# Mutating a minibinder against alpha-ribazole phosphatase

The target is alpha-ribazole phosphatase from Eubacteriales.

Target sequence: MIKIAMIRHGKTYGNTLGRYIGVTDEPLCEEGKKELEQRTMDTVELLFVSPLKRCLETADILYPYAKQVKIPEFAEFNFGEFENKNYQELKDNPKYQEWIDSMATLAFPGGESPQQFKDRCIAGFDKMVDTCIRRHYRNVAMVVHGGTIMSILEQYGVPQKSYYDWRVENGCGYHLYLSEQNWKMGRREAVVESEIRR

Starting binder sequence: MTDYEQVKSTYKKYKDLMKSNLPSTKKFSKLGKLLVEAKSIYDEFKATSDDKEQNKELKELVREIGVEFAKAYPKEVQ

Every structure and binding outcome here is a computed prediction, and none comes from measurement.

1. The starting binder is the first working design, the one that is mutated and used for comparison. In p.Tyr73Ile/p.Pro74Trp, the original tyrosine touches target Tyr20, Phe79, Trp99, Ala104 and Tyr164, and the proline rests on target Gly18, Arg19 and Tyr20. Of the two designs, the better predicted binder is the working design, by far. Ile73 no longer reaches target Ala104 or Tyr164, and Trp74 trades target Tyr20 for Asn15. An underfilled aromatic pocket and excess bulk beside it may both contribute.

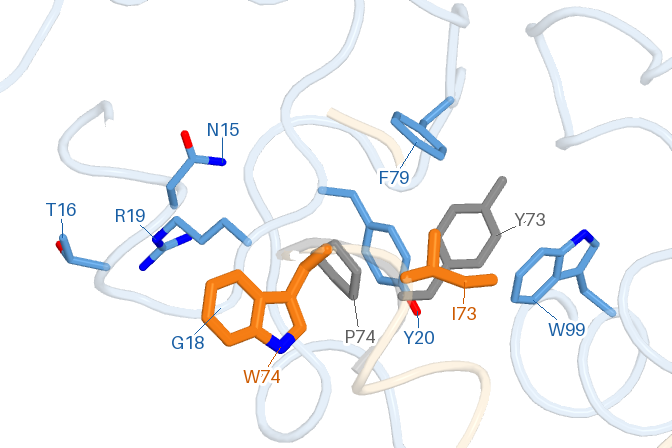
Mutations p.Tyr73Ile/p.Pro74Trp near target Gly18, Tyr20, Phe79 and Trp99, with old side chains gray, new ones orange and target residues blue. Dashes in these pictures mark polar contacts in a single prediction; some don't hold up in repeat predictions, and the text doesn't count them.

2. Mutations p.Phe69Leu/p.Gln78Phe replace a ring against target Tyr164 and the terminal glutamine, which hydrogen-bonds to the backbone of target Arg19 and Ile21. The predicted classification is affinity-neutral, and the working design stays. Leu69 still meets target Tyr164, while Phe78 gives up those bonds and lies among target Tyr20, Glu76, Phe77 and Phe79. Aromatic packing may offset the missing polar contacts.

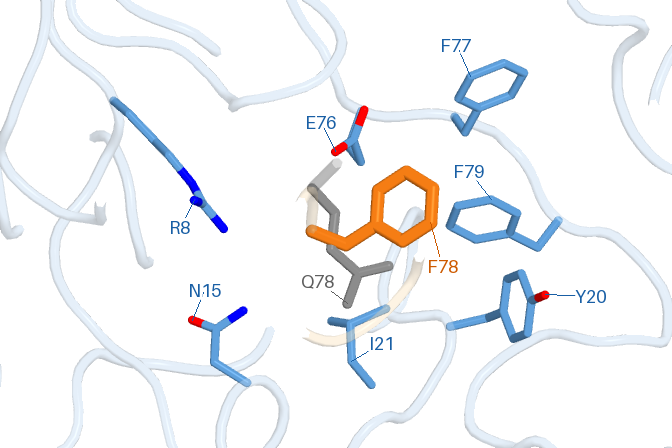
Mutation p.Gln78Phe with target Tyr20, Ile21, Phe77 and Phe79.

3. In p.Lys39Arg/p.Lys71Met/p.Val77Met, the original lysines lie against target Met103 and Tyr87, respectively, and the valine against target Met150 and Tyr164. These mutations are expected to make binding inferior to the working design's. All three positions keep their partners and Met77 adds target Tyr163, but binder Tyr73 loses target Tyr164. Such small differences do not clearly explain the result.

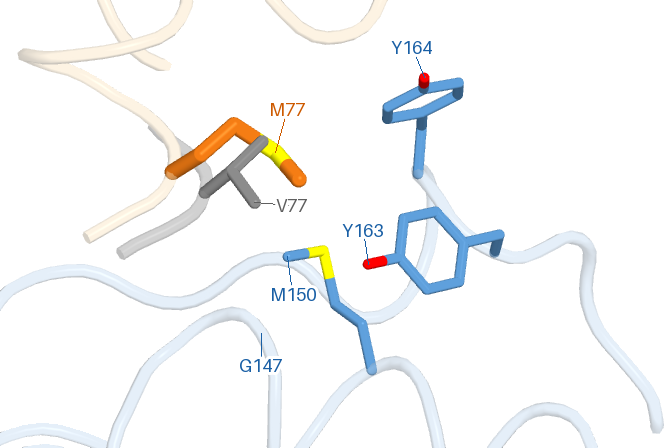
Mutation p.Val77Met with target Gly147, Met150, Tyr163 and Tyr164.

4. Design p.Leu35Phe/p.Gln78Arg changes a leucine touching target Met103 and the glutamine bonded to target Arg19 and Ile21. Of the two, the working design is predicted to bind better. Phe35 adds target Ile100 and Arg78 forms a salt bridge with target Glu76, but hydrogen bonds to target His9, Arg19, Ile21 and Gly146 disappear. The new charge pair may be poor compensation for that network.

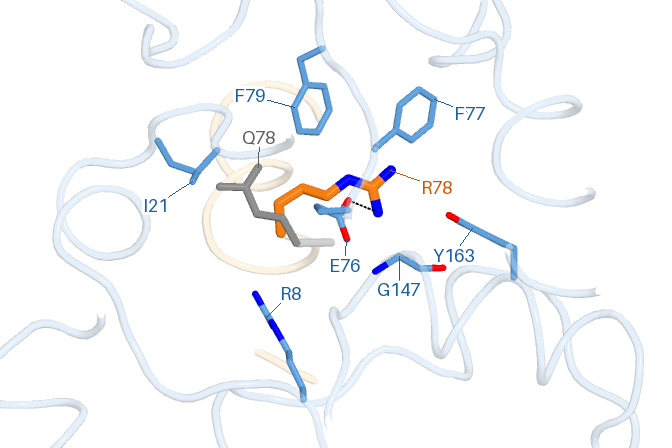
Mutation p.Gln78Arg with target Arg8, Glu76, Phe77 and Phe79.

5. Mutations p.Leu35Tyr/p.Val67Leu enlarge side chains resting on target Met103 and Tyr87, respectively. The computed classification is affinity-reducing. Tyr35 keeps its partner and hydrogen-bonds to the backbone of target Ile100, whereas Leu67 leaves target Tyr87 and only grazes Gln97 and Ile100. The cost could come from that lost packing or from a ring at position 35.

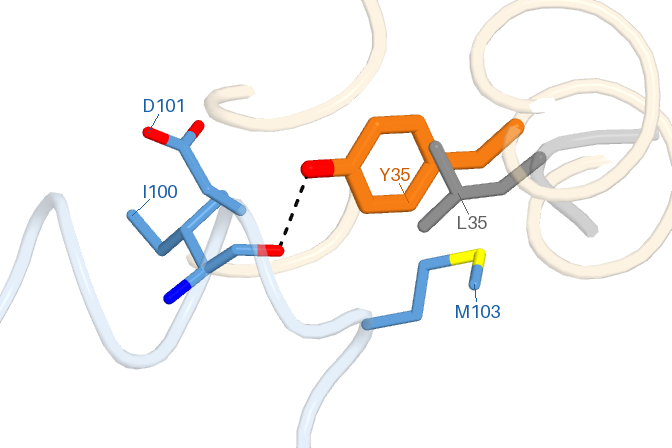
Mutation p.Leu35Tyr with target Ile100, Asp101 and Met103.

6. In p.Thr25Ser/p.Val36Tyr, the original threonine contacts target Arg167 and Glu169, and the valine contacts target Met103. Predicted binding is on par with the working design, which is retained. Ser25 keeps only target Arg167, and Tyr36 still meets target Met103. The larger ring finds no additional partner, which may be why little changes.

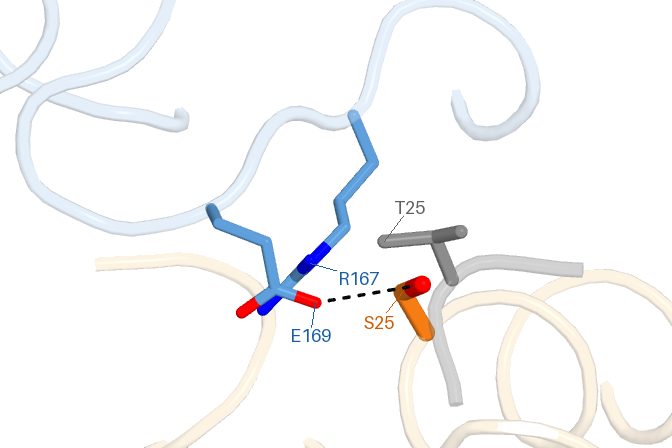
Mutation p.Thr25Ser with target Arg167 and Glu169.

7. Design p.Lys71Met/p.Gln78Val alters the lysine on target Tyr87 and the glutamine bonded to target Arg19 and Ile21. Between this variant and the working design, the better modelled binder is the working design. Met71 stays on target Tyr87. Val78 still forms backbone hydrogen bonds, but its side chain cannot replace those of the amide, and binder Tyr73 and Val77 both lose target Tyr164. A less well seated tail is one plausible cause.

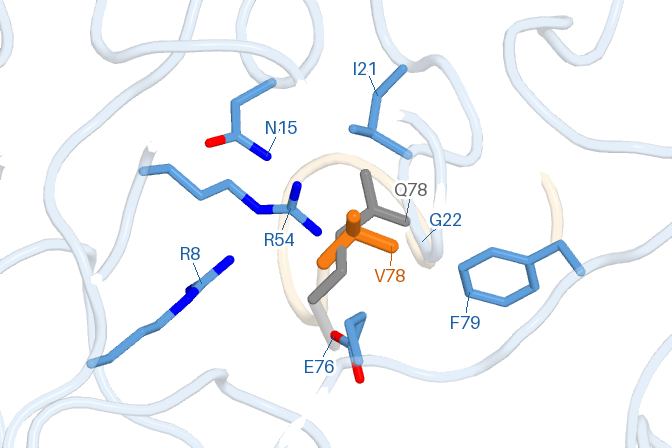
Mutation p.Gln78Val with target Arg8, Asn15, Ile21 and Phe79.

8. Mutations p.Thr25Asp/p.Arg63Ser/p.Tyr73Val replace the threonine beside target Arg167 and Glu169, an arginine bonded to target Gln97 and Asp101, and the tyrosine in the aromatic pocket. The prediction classes them as affinity-reducing. Asp25 brings negative charge close to target Glu169, Ser63 loses the salt bridge to target Asp101, and Val73 retains only target Tyr20 and Phe79. Any of the three could contribute.

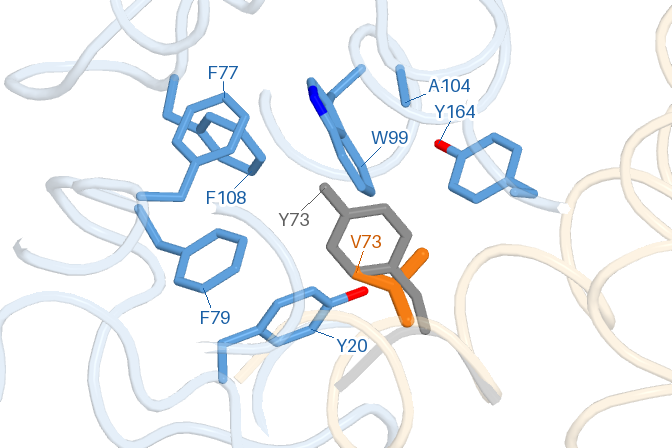
Mutation p.Tyr73Val with target Tyr20, Phe79, Trp99 and Tyr164.

9. In p.Gly32Phe/p.Lys75Tyr, the original glycine has no stable target contact, and the lysine's backbone hydrogen-bonds to target Arg8. The pair is predicted to make binding far superior, and this variant becomes the working design. Phe32 settles against target Tyr164 and Tyr75 against target Gly18, whose lack of a side chain lets a ring approach closely. Both probably bury more surface, and replacing glycine may also steady the binder's second helix. Their separate shares are unknown.

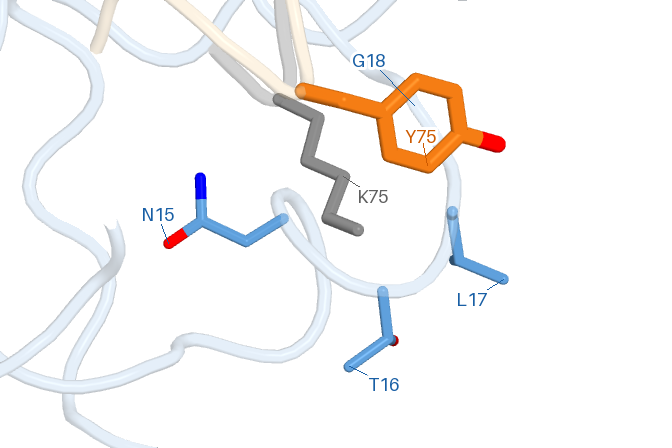
Mutation p.Lys75Tyr with target Asn15, Thr16, Leu17 and Gly18.

10. Design p.Lys39Ser/p.Tyr73Trp changes the lysine on target Met103 and the tyrosine now touching target Tyr20, Phe79, Trp99 and Tyr164. Of the two designs, neither is the clearly better predicted binder, so the working design stays. Trp73 adds target Phe77 and Phe108 and a hydrogen bond to target Tyr164, while Ser39 scarcely reaches target Met103. The pocket seems to accept a larger ring, though a gain there could mask a loss at position 39.

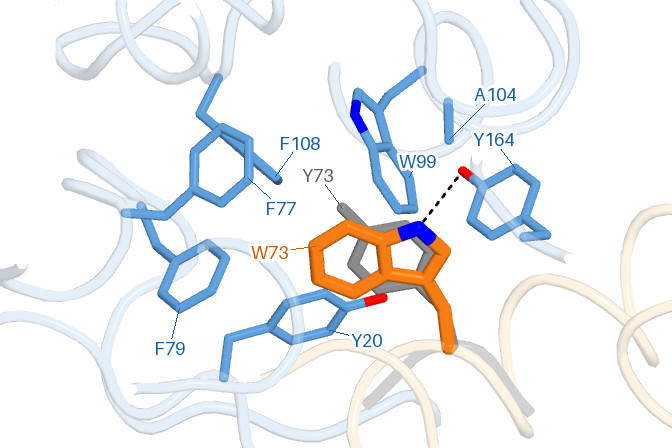
Mutation p.Tyr73Trp with target Phe77, Phe79, Trp99, Phe108 and Tyr164.

11. Mutations p.Lys33Glu/p.Lys39Glu reverse the charges of one lysine paired with target Asp165 and another lying on target Met103. The predicted classification is strongly affinity-reducing. Glu33 now faces a like charge at target Asp165. Glu39 keeps its packing, but binder Arg63 loses its salt bridge to target Asp101. Repulsion from these target acids is a likely explanation.

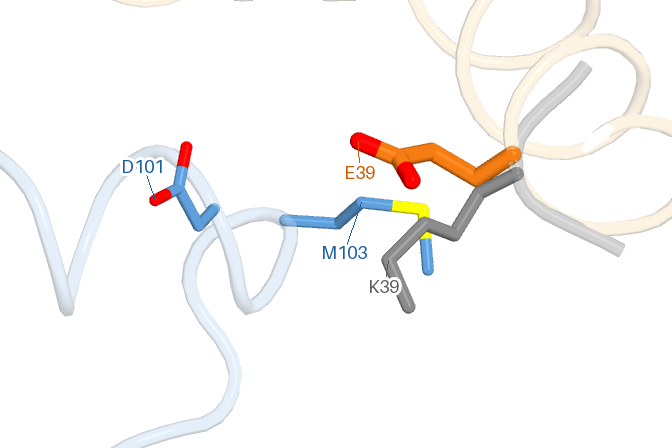
Mutation p.Lys39Glu with target Asp101 and Met103.

12. In p.Ser29Arg/p.Lys71Tyr/p.Gln78Trp, the original serine hydrogen-bonds to target Asp165, the lysine touches target Tyr87, and the glutamine nestles among target Tyr20, Ile21, Glu76 and Phe79. Binding is expected to be far inferior to the working design's. The variant cannot be placed reliably on the target, so its contacts offer no explanation. Crowding is conceivable, since all three side chains grow.

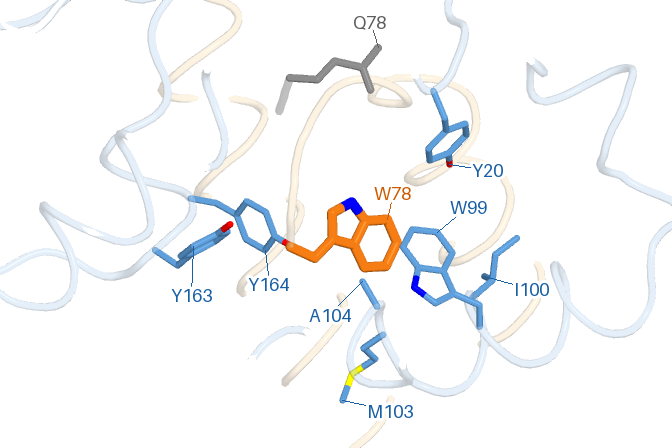
Mutation p.Gln78Trp, laid onto the working design's pose, with target Tyr20, Trp99, Met103 and Tyr164.

13. Design p.Phe32Leu/p.Lys33Ala/p.Lys71Glu changes the ring on target Tyr164, the lysine paired with target Asp165 and the lysine on target Tyr87. Of the two, the working design is predicted to bind much better. The variant's position on the target is too uncertain to assign contacts. Removing a ring and a neighboring salt bridge may loosen the second helix's hold, although Glu71 could also matter.

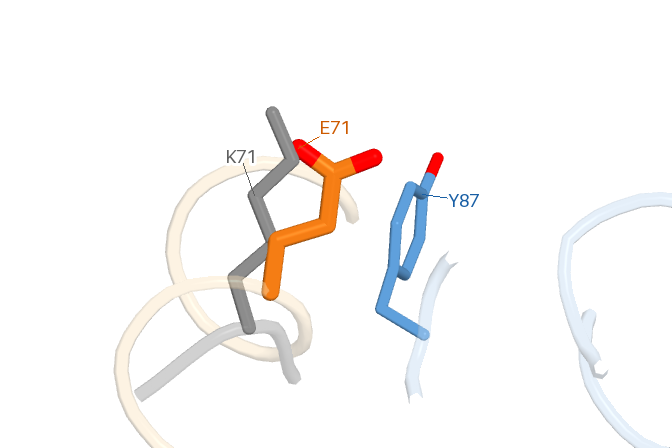
Mutation p.Lys71Glu, laid onto the working design's pose, with target Tyr87.

14. Mutations p.Phe69Ile/p.Pro74Tyr/p.Tyr75Glu replace a phenylalanine on target Ala104 and Tyr164, the proline along target Gly18 to Tyr20, and the tyrosine on target Gly18. The computed classification is strongly affinity-reducing. Ile69 makes no lasting contact, Tyr74 meets target Asn15 and Gly18, and Glu75 offers only a backbone hydrogen bond to target Arg8. Lost ring packing and bulk at position 74 are both plausible causes.

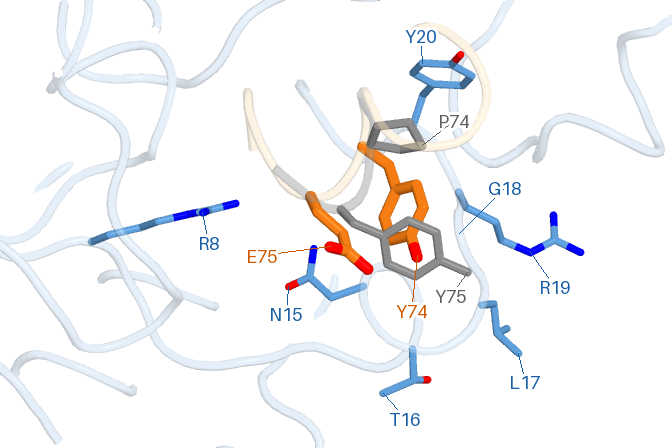
Mutations p.Pro74Tyr/p.Tyr75Glu with target Arg8, Asn15, Gly18 and Tyr20.

15. In p.Lys71Trp/p.Pro74Tyr, rings replace the lysine on target Tyr87 and the proline along target Gly18 to Tyr20. They are predicted to leave binding far inferior to the working design's. The binder shifts, with Trp71 taking over the proline's site and Tyr74 entering the aromatic pocket. Binder Ser29 and Lys33 lose their bonds to target Asp165, and Phe32 leaves target Tyr164. Accommodating the rings apparently costs the second helix its grip.

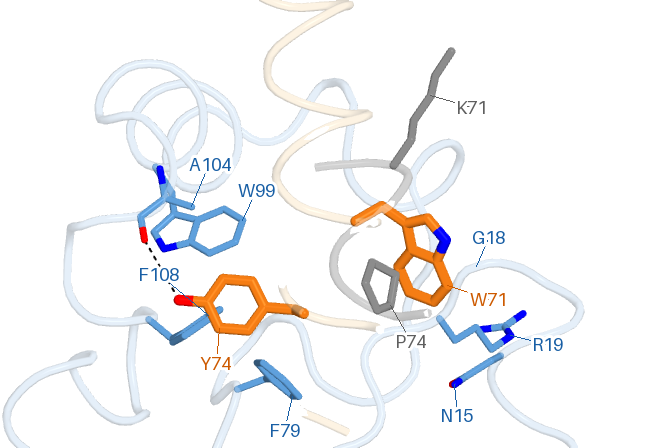
Mutations p.Lys71Trp/p.Pro74Tyr with target Gly18, Arg19, Phe79 and Trp99.

16. Design p.Lys26Glu/p.Pro74Ser/p.Glu76Gln changes a lysine without a regular target partner, the proline along target Gly18 to Tyr20, and a glutamate salt-bridged to target Arg167. Of the two, the variant is the better predicted binder, and it becomes the working design. Ser74 hydrogen-bonds to the backbone of target Gly18 and still touches target Tyr20. Glu26 and Gln76 only brush the target, while binder Thr25 and Phe28 gain contacts with target Arg167. These additions may outweigh the lost salt bridge, but no single mutation can be credited.

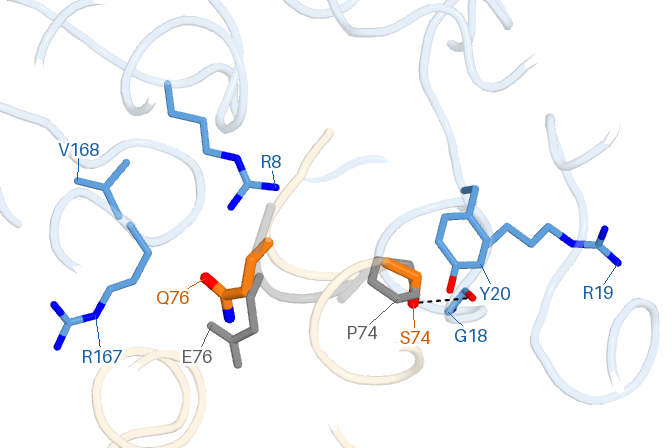
Mutations p.Pro74Ser/p.Glu76Gln with target Arg8, Gly18, Tyr20 and Arg167.

17. Mutations p.Thr25Ser/p.Lys46Glu alter the threonine against target Arg167 and Glu169 and a lysine with no consistent target contact. The predicted classification is affinity-neutral, and neither is kept. Ser25 retains both partners and adds hydrogen bonds to target Glu169, while Glu46 remains unengaged. The new bonds may do little more than replace bonds to water.

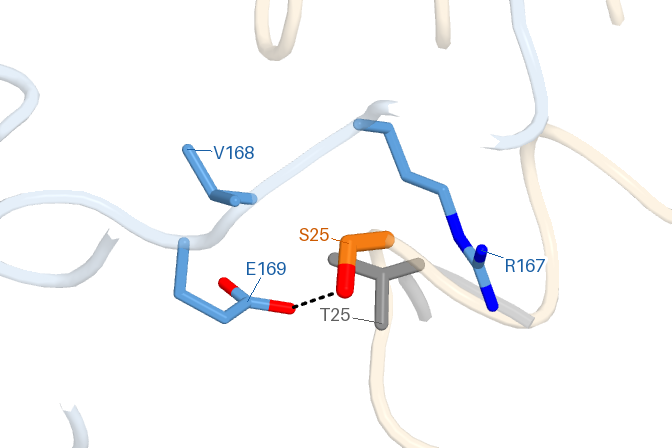
Mutation p.Thr25Ser with target Arg167, Val168 and Glu169.

18. In p.Ser24Phe/p.Phe28Val, the original serine has no stable target partner, and the phenylalanine touches target Tyr164 and Arg167. Expected binding is on par with the working design, which stays. Phe24 finds no partner either, and Val28 keeps only target Tyr164. New packing elsewhere, including binder Gln76 against target Met150 and Arg167, may compensate.

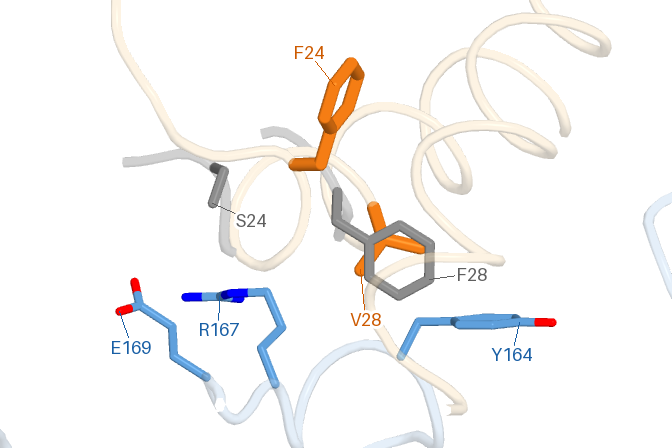
Mutations p.Ser24Phe/p.Phe28Val with target Tyr164, Arg167 and Glu169.

The best design overall is design 16, which inherits the mutations of design 9 and so carries p.Lys26Glu/p.Gly32Phe/p.Pro74Ser/p.Lys75Tyr/p.Glu76Gln. It is predicted to bind far better than the starting binder, and its interface is modelled with confidence.

Final binder sequence: MTDYEQVKSTYKKYKDLMKSNLPSTEKFSKLFKLLVEAKSIYDEFKATSDDKEQNKELKELVREIGVEFAKAYSYQVQ

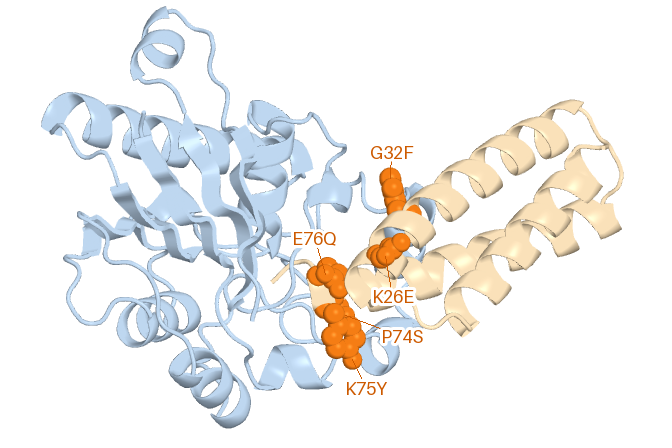
The whole final complex, with the target pale blue, the binder pale orange and side chains that differ from the start as orange spheres.

Because the mutations always come in groups, what this target wants at each position is an inference. The predictions favor aromatic rings at binder positions 32 and 75, against target Tyr164 and Gly18, and tyrosine or tryptophan at 73, in the pocket lined by target Tyr20, Phe79 and Trp99. They favor a small residue at 74, such as a serine that bonds to the target's backbone, along with lysine at 33 for target Asp165 and at 71 against target Tyr87. Glutamine at 78 anchors the tail with hydrogen bonds, though phenylalanine appears tolerated.

The predictions disfavor small branched side chains at binder position 73, rings at 35 or 74, and arginine, valine or tryptophan at 78. They also argue against acids facing target Asp165 or Glu169, and against bulk on the third helix that pulls the second away from its contacts.